Residue-level notes on an antibody Fv directed at a helix-turn-helix protein from Bacillaceae

The target is an HTH cro/C1-type domain-containing protein from Bacillaceae, and the binder is an antibody Fv made of one heavy and one light variable domain. The site poses a mixed chemical problem. Acidic residues (E40, E43) and basic ones (R39, R42) crowd around T41, while F5, I46, I49 and L64 offer greasy surface nearby, edged by small polar residues such as S4 and S32. A binder has to satisfy the charges without giving up contact with the hydrophobic part. All structures and outcomes described here are computed; nothing has been measured in the laboratory.

Residues are numbered sequentially along each chain, not by an antibody numbering scheme.

Target sequence: MTSSFGSRLKELRKERRLSQEELGSIIGVAQSTLGSYERETREPSIEGILQLAHYFEVSVDYLLGNSDLRESATHIHPKGAYDLHQLFHDNEVILYGRTLTEDEKQRLLDISLGLFYR

Starting binder, heavy and light chains: VH: QVQLVQSGAEVRKPGASTKVSCKASGYTLTIGLIHWVRQAPGQGLEWMGIISLQSGKTTYAQKLQGRVTMTRDTSTSTVYMELSSLRSEDTAVYYCARTIPFSDEGDGAFHYWGQGTLVTVSS VL: QSVLTQPSSVSGTPGQRVTISCSGSSSNIGRYGVNWYQQLPGTAPKLLIYGNNKRPSGVPDRFSGSKSGTSASLAISGLQSEDEADYYCAAEDGSGSVAVFGGGTKLTVL

A model of the two together, with the target as the first chain:
Amino acid sequence: MTSSFGSRLKELRKERRLSQEELGSIIGVAQSTLGSYERETREPSIEGILQLAHYFEVSVDYLLGNSDLRESATHIHPKGAYDLHQLFHDNEVILYGRTLTEDEKQRLLDISLGLFYR
Amino acid sequence: QVQLVQSGAEVRKPGASTKVSCKASGYTLTIGLIHWVRQAPGQGLEWMGIISLQSGKTTYAQKLQGRVTMTRDTSTSTVYMELSSLRSEDTAVYYCARTIPFSDEGDGAFHYWGQGTLVTVSS
Amino acid sequence: QSVLTQPSSVSGTPGQRVTISCSGSSSNIGRYGVNWYQQLPGTAPKLLIYGNNKRPSGVPDRFSGSKSGTSASLAISGLQSEDEADYYCAAEDGSGSVAVFGGGTKLTVL
């Protein structure tokens, strides 16, 4: 199932335990308009997208379904470094041609922490 | 410069189905909202429904619920509207229309229209 | 009966200003505003005004729109013979998923 703007908006709202009315009050739109965004029968303006991305502290690309990384590229370190925890959190991880489960990802992160950081 | 090109005119008998296509030219249809609107001869515009290109989610006019199905094929940049159990009052020109995704105003206006497809339902 | 109410016809002479009204409700025009479409005979509709009063590229500034509460108006100044067409107002309906149209107004240029 392809992640979409509406489904990601609904997911983010539910993570914050907000009703559509409560989120609408925060960002200045009616509850019915928020419902339309989530049902994908109406889309916010670019300014509205920026406001939502700012409120939820996610990238515009994530909110629009263009990326699985919640944070923008500006959260990547200047020399192209990547946070391994964030990459594992936001992505499927393949090792020797097999997709790791969430438990396997966490075990790999735990081993990495113990190996390199004390 | 988006162009929406629709399939050609059709003649159908009552009780049959019709499936009208709408294809973007010079542009890949991956995001945005496509509406379908019909116009019976000598009559006004009637909204039929909407499909989200990204998710495939649909909402249909209540009057048409159960007879209309809208789908999309992102690999061919094409959307489809299928209307079943045709009646003579379904004779109309069928239009696809597109909004601008996430426009400056957040408007739901139909900025681009297909050329229309005449579907005639006759005995 | 259309959800949005328009006069069935209006007329004017070249050079005049004419207006076309559109009456809706708080659940459509009042909340979501209004768009206007022009349909020349035998052609697909064309967006004329969006967001109450905005003109897309290529629409002359003699076409203008306004909204007051739950009503809207399309004005055409400097009327020309090629303006003879059907004009539709449209809005999203307040259930958040339905576009609604007015019944259309035939403009005749005398």

In the starting model, heavy L33 (CDR-H1) lies against the target's T41, R42 and E43. In CDR-H2, heavy S52, S55 and K57 all engage the target's E40, K57 through a salt bridge, while Q54 hydrogen-bonds to the backbone of F5 and L64. Heavy F102 (CDR-H3) covers P44, I46, I49 and L64. On the light chain, E92 (CDR-L3) forms a salt bridge with the target's R42. This is the first parent sequence, and each variant below is compared with the parent current at that point.

Once heavy G106->Y + light S97->G is introduced, the interaction between this binder and the target is predicted to weaken. Heavy G106, in CDR-H3, gives a backbone hydrogen bond to the target's R42; the tyrosine lies against R42 instead. Light S97, in CDR-L3, rests on the target's T41, and glycine keeps only a trace of that contact. Hydrogen bonds from light R31 and Y32 to the target's S32 also disappear. The bulk of tyrosine in place of glycine may disturb the neighboring contacts, though the pair is not separated. The parent sequence stays as it was.

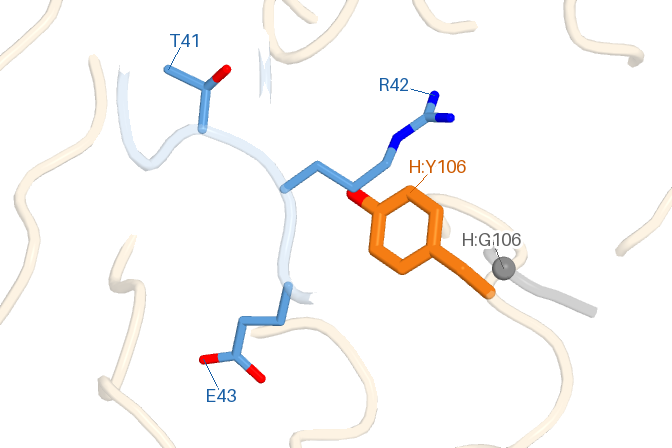
Close-up of heavy G106->Y with the old binder laid onto the new pose, showing the old side chain in gray, the new one in orange and the target's T41, R42 and E43 in blue. Only one of the repeated predictions is pictured each time, with dashes for its possible hydrogen bonds; the text follows the consensus of the predictions, so the two can differ.

Introducing heavy L33->I + heavy K57->A into the binder is predicted to lower its affinity for the target by a large margin. In the parent, L33 sits against the target's T41, R42 and E43, and K57 forms its salt bridge with E40. Alanine has no charge to offer E40, which probably contributes to the loss. The variant's pose is too uncertain to read new contacts from, and the share of each edit is unknown. Neither is kept.

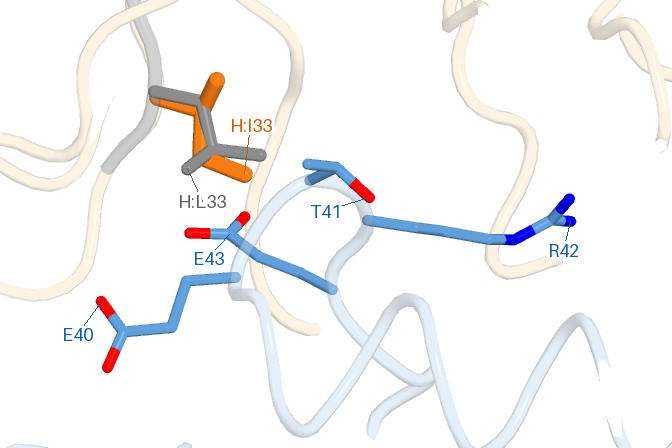
Close-up of heavy L33->I, with the target's E40, T41, R42 and E43 drawn.

It seems that the heavy L33->I + light E92->W variant binds the target far less strongly than the parent sequence, as modelled. The same CDR-H1 leucine changes again, now alongside the CDR-L3 glutamate that pairs with the target's R42. Tryptophan is aromatic but uncharged, so it cannot replace that salt bridge, a likely part of the cost. Here too the predicted pose is unreliable, and the parent sequence stands.

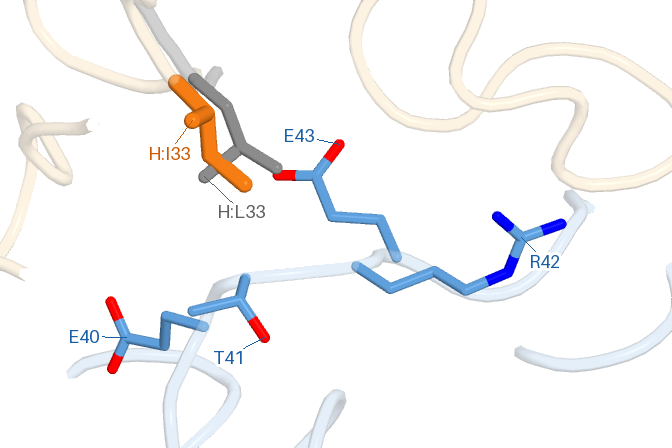
Close-up of heavy L33->I laid onto the earlier design's pose, with the target's E40, T41, R42 and E43 drawn.

Once the heavy F102->H + light S97->D variant is considered, binding of the binder to the target is expected to increase relative to the parent sequence. F102, in CDR-H3, covers the target's P44, I46, I49 and L64; histidine leaves that patch, lies against R42, and keeps backbone pairing with E43 and S45. Light D97 makes no steady contact, whereas S97 rested on T41. The whole pose shifts, bringing heavy I31 against F5 and E43. A polar ring may suit this charged stretch better than phenylalanine, but the shift and the paired edit leave that open. Both edits enter the parent sequence.

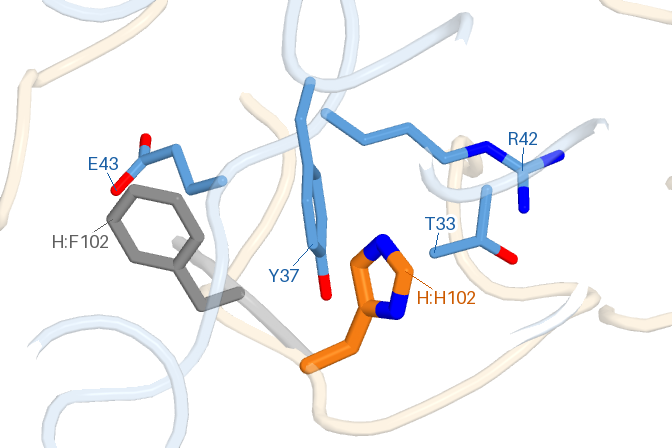
Close-up of heavy F102->H with the old binder laid onto the new pose, and the target's T33, Y37, R42 and E43 drawn.

The heavy S55->Q + light G94->W variant shows poorer predicted binding. S55, in CDR-H2, rests on the target's S4, while the longer glutamine hydrogen-bonds to the backbone of G65. Light position 94, in CDR-L3, only grazes R39 with either residue. Heavy K57 even gains contact with E40, so the contacts do not explain the decline. Both edits are dropped.

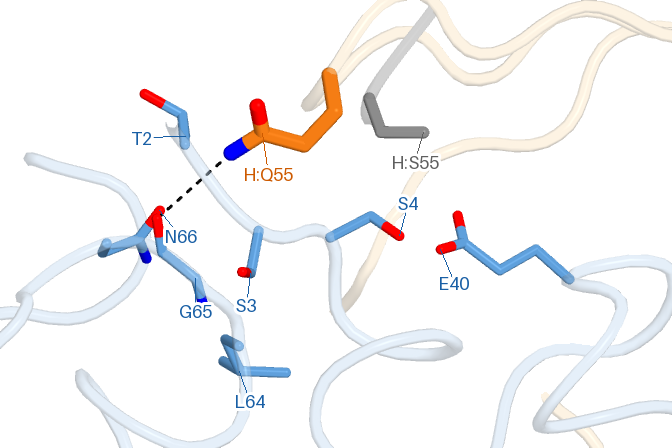
Close-up of heavy S55->Q, with the target's T2, S3, S4, E40, L64, G65 and N66 drawn.

Once light Y32->F + light D93->E is introduced, the interaction between this binder and the target is predicted to weaken sharply. Y32, in CDR-L1, touches the target's S32 and hydrogen-bonds to R39 and R42; phenylalanine holds no steady contact. D93, in CDR-L3, has only a slight contact with R39, and glutamate loses it. Light E92 also gives up its salt bridge with R39. Phenylalanine lacks tyrosine's hydroxyl, so lost polarity is a plausible factor, though the edits are not tested apart. The parent sequence is unchanged.

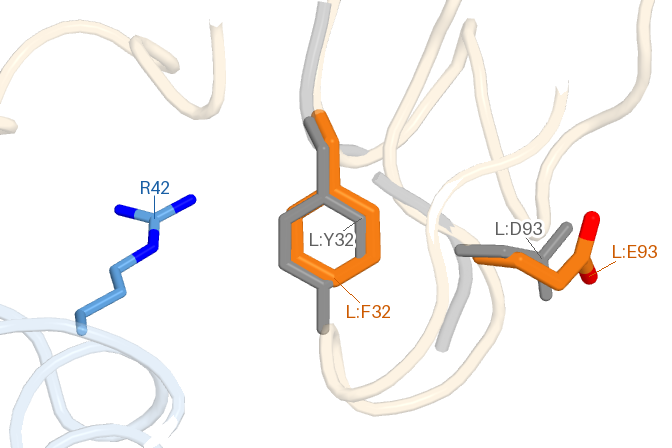
Close-up of light Y32->F and light D93->E with the old binder laid onto the new pose, and the target's R42 drawn.

Introducing heavy E105->P + heavy G108->Y into the binder is predicted to raise its affinity for the target. Both positions are in CDR-H3. E105 makes no steady contact, and proline gains only a light touch on the target's S32, T33 and R42; position 108 stays at the edge of R42 before and after. Elsewhere, heavy I31 reaches P44 and I50 reaches T41, while light Y32 loses its contacts with S32 and R39. These modest exchanges do not clearly account for the gain, nor show which edit matters. Both are carried forward.

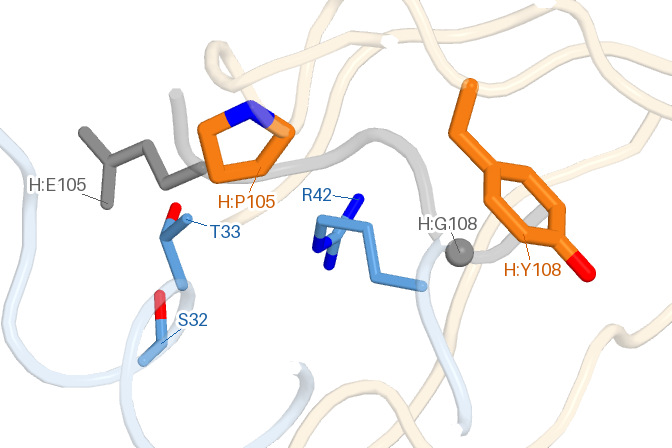
Close-up of heavy E105->P and heavy G108->Y, with the target's S32, T33 and R42 drawn.

It seems that the heavy T28->K + heavy Q54->T variant binds the target far less strongly than the parent sequence, according to the prediction. Position 28, in CDR-H1, has no steady contact with either residue. Q54, in CDR-H2, lightly touches a broad strip of the target from T2 to F5 and from L64 to N66, and threonine touches none of it steadily. The shorter side chain probably leaves this strip uncovered, although the lysine's effect is not isolated. Neither edit is retained.

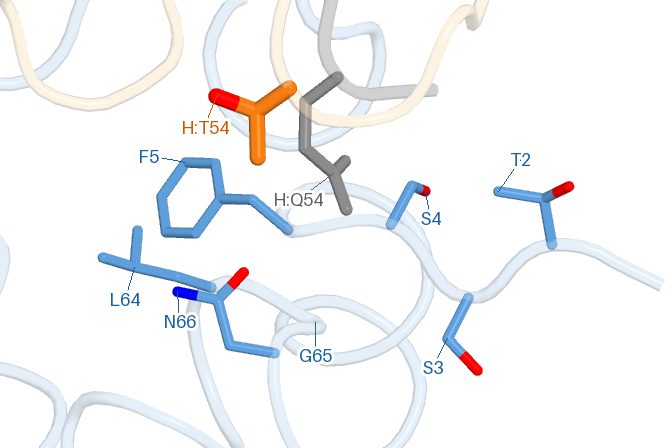
Close-up of heavy Q54->T, with the target's T2, S3, S4, F5, L64, G65 and N66 drawn.

Once the heavy L33->I + heavy P105->T variant is considered, binding of the binder to the target is expected to decrease greatly relative to the parent sequence. L33 lies against the target's E40, T41, R42 and E43; isoleucine keeps E40, E43 and the backbone hydrogen bond to E43 but loses T41 and R42. Threonine at 105 gives up proline's light contacts, and heavy H102 loses hydrogen bonds to Y37 and R42. Isoleucine is as greasy as leucine but differently branched, so shape may matter here. The parent sequence keeps L33 and P105.

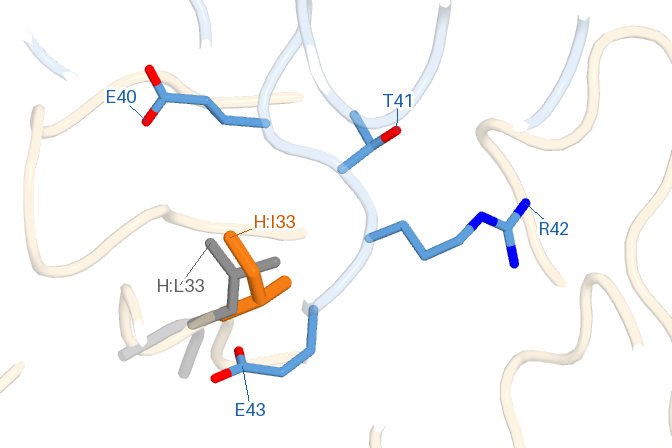
Close-up of heavy L33->I, with the target's E40, T41, R42 and E43 drawn.

The heavy T28->Y + heavy T30->M variant shows far poorer predicted binding. Y28, like T28, finds no steady contact. T30, also in CDR-H1, hydrogen-bonds to the target's E43 and to the backbone of P44; methionine trades this for contact with I49 and L64. Methionine cannot supply the threonine's polar hydroxyl, which may outweigh the greasy contact gained. The edits are not separated, and neither is kept.

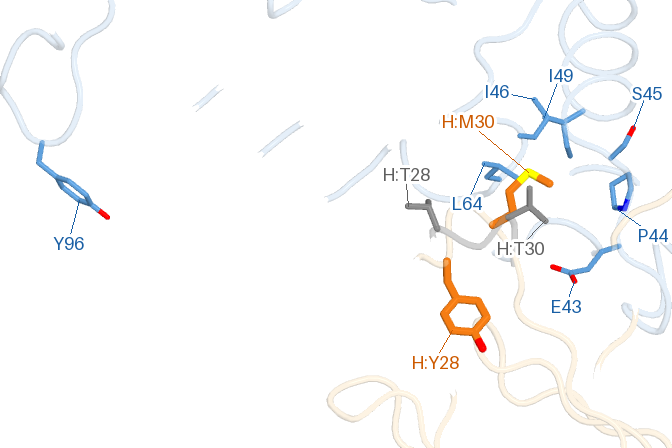
Close-up of heavy T30->M and heavy T28->Y, with the target's E43, P44, S45, I46, I49, L64 and Y96 drawn.

Once heavy G32->T + light D97->G is introduced, the interaction between this binder and the target is predicted to strengthen. G32, in CDR-H1, gives a backbone hydrogen bond to the target's E43, and threonine only brushes that residue. D97, in CDR-L3, holds a salt bridge with R39 and a hydrogen bond to T41, both of which go with glycine. In return, heavy Q54 reaches S4 and the backbone of F5, and heavy R98 lies against E43. The gain despite a lost salt bridge suggests that contacts elsewhere compensate, but does not say which edit is responsible. Both join the parent sequence.

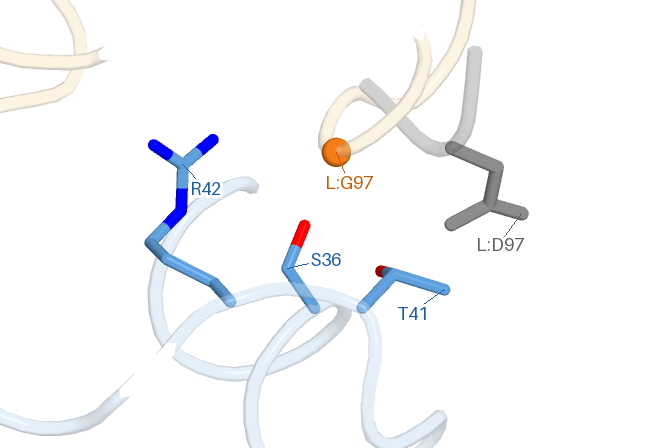
Close-up of light D97->G with the old binder laid onto the new pose, and the target's S36, T41 and R42 drawn.

Introducing heavy L29->F + heavy Q54->D into the binder is predicted to lower its affinity for the target. In CDR-H1, L29 just reaches the target's Y96, while phenylalanine settles against I46. In CDR-H2, Q54 rests on S4 and hydrogen-bonds to the backbone of F5 and L64; aspartate does neither. Being shorter and charged, aspartate is probably a poor stand-in for glutamine, though the partner edit leaves some doubt. The parent sequence is unaltered.

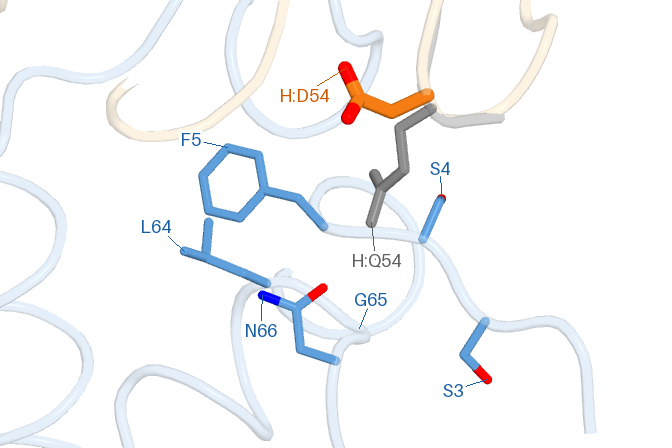
Close-up of heavy Q54->D, with the target's S3, S4, F5, L64, G65 and N66 drawn.

It seems that the heavy H102->N + heavy S103->L variant binds the target far less strongly than the parent sequence, in the computed ranking. These CDR-H3 neighbors are both well engaged: H102 with the target's Y37, R42 and E43, and S103 with T33, Y37 and S45 through hydrogen bonds. Asparagine and leucine each retain little more than a brush with S45. Leucine's nonpolar side chain cannot replace serine's hydrogen bonds, a likely contributor, but the two losses cannot be weighed separately. Both edits are rejected.

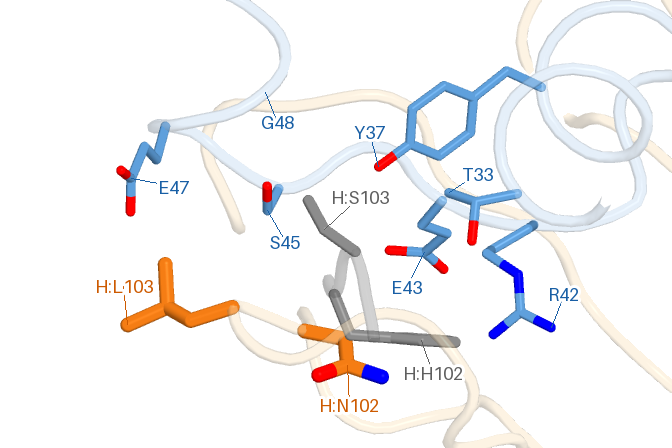
Close-up of heavy H102->N and heavy S103->L, with the target's T33, Y37, R42, E43, S45, E47 and G48 drawn.

Once the heavy L29->P + light E92->Q variant is considered, binding of the binder to the target is expected to decrease greatly relative to the parent sequence. Proline at 29 actually gains contact with the target's Y96. Light E92, however, loses its salt bridge with R42, since glutamine is similar in size but neutral. That missing charge is a reasonable explanation, with the proline's part unresolved. The parent sequence retains L29 and E92.

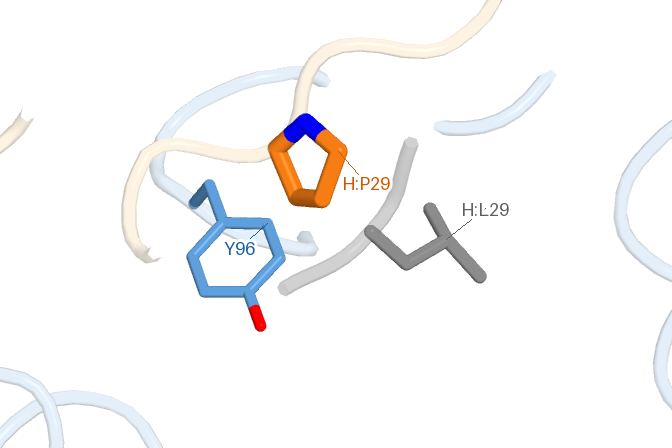
Close-up of heavy L29->P with the old binder laid onto the new pose, and the target's Y96 drawn.

The heavy I50->L + heavy T99->H variant shows poorer predicted binding. Leucine at 50, in CDR-H2, still rests on the target's T41, and histidine at 99, in CDR-H3, adds only a faint touch on R42. The visible changes lie elsewhere: heavy H102 loses its hydrogen bonds to Y37 and R42, while heavy P101 moves against E43, P44 and S45. The lost polar contacts may matter more than the new ones. Neither edit is carried forward.

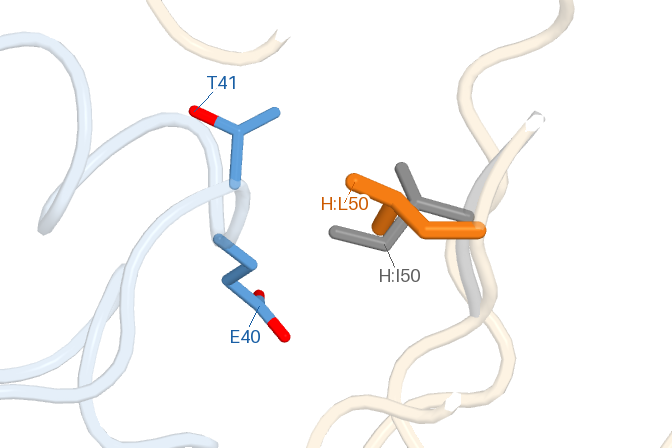
Close-up of heavy I50->L, with the target's E40 and T41 drawn.

Once heavy S52->P + light Y32->R is introduced, the interaction between this binder and the target is predicted to weaken sharply. S52, in CDR-H2, hydrogen-bonds to the target's E40; proline merely lies against it, and heavy K57 loses its own contact there. Light position 32 grazes S32 with either residue. Proline's side chain cannot form the serine's hydrogen bond, which plausibly hurts, though arginine's effect is not isolated. The parent sequence remains in place.

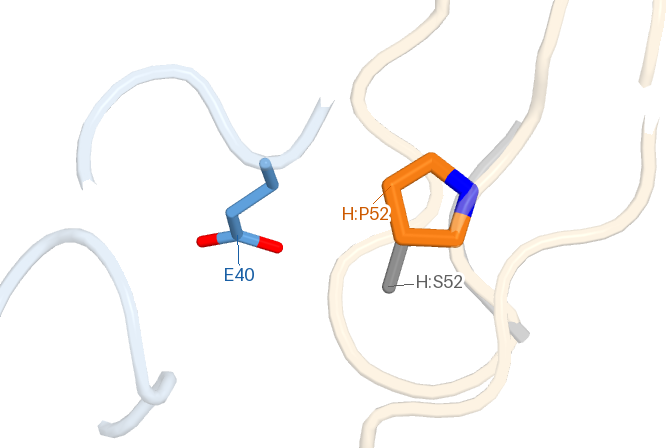
Close-up of heavy S52->P, with the target's E40 drawn.

Introducing heavy L33->K + heavy K57->N into the binder is predicted to lower its affinity for the target by a large margin. L33 rests on the target's E40, T41, R42 and E43, and K57 on E40. The new pose cannot be trusted in detail, so the replacement contacts are unknown. Lysine brings a positive charge close to R42, and asparagine removes one near E40; either could contribute. Both edits are discarded.

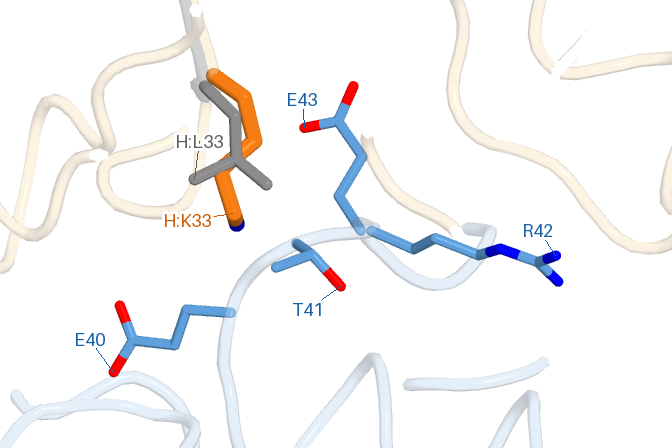
Close-up of heavy L33->K, with the target's E40, T41, R42 and E43 drawn.

The best design overall is therefore the parent sequence set by heavy G32->T + light D97->G. Relative to the start it carries heavy G32->T, F102->H, E105->P and G108->Y, and light S97->G, and its predicted binding is far better.

Final binder, heavy and light chains: VH: QVQLVQSGAEVRKPGASTKVSCKASGYTLTITLIHWVRQAPGQGLEWMGIISLQSGKTTYAQKLQGRVTMTRDTSTSTVYMELSSLRSEDTAVYYCARTIPHSDPGDYAFHYWGQGTLVTVSS VL: QSVLTQPSSVSGTPGQRVTISCSGSSSNIGRYGVNWYQQLPGTAPKLLIYGNNKRPSGVPDRFSGSKSGTSASLAISGLQSEDEADYYCAAEDGSGGVAVFGGGTKLTVL

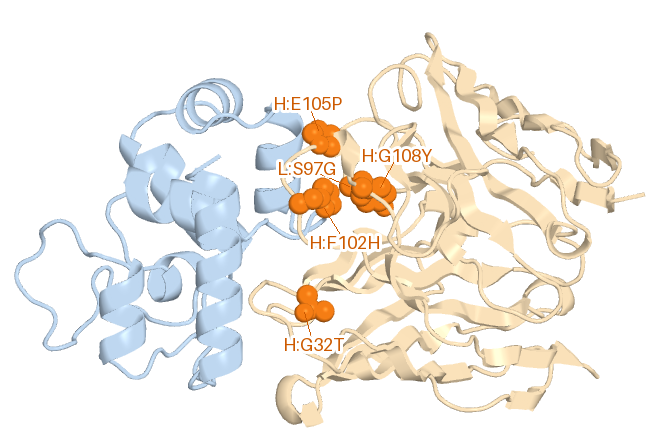
The whole final complex, with the target in pale blue, the binder in pale orange and the side chains that differ from the start as orange spheres.

Taken together, the predictions favor a binder that meets this target's charges with matching polar groups and keeps a few well-fitted greasy contacts. At heavy 33 they favor leucine, against the target's E40 to E43 stretch: isoleucine and lysine both fare far worse, always alongside another edit. In CDR-H2, a serine at 52 and a lysine at 57 suit E40, and a glutamine at 54 suits the strip around S4, F5 and L64; the shorter threonine and aspartate both do worse there. In CDR-H3, histidine at 102 and serine at 103 serve R42, E43, Y37 and S45, and arginine at 98 can pair with E43. On the light chain, a glutamate at 92 answers the target's arginines, and neither tryptophan nor glutamine replaces it well. Light 97 seems more tolerant, since serine, aspartate and glycine all occur in successive parents. The changes to avoid are those that strip charge or hydrogen bonding from the residues facing E40, R42 and E43, even when they add greasy contact, as methionine does at heavy 30. Because every variant joins two edits, these preferences remain inferences about positions, not proven effects of single residues.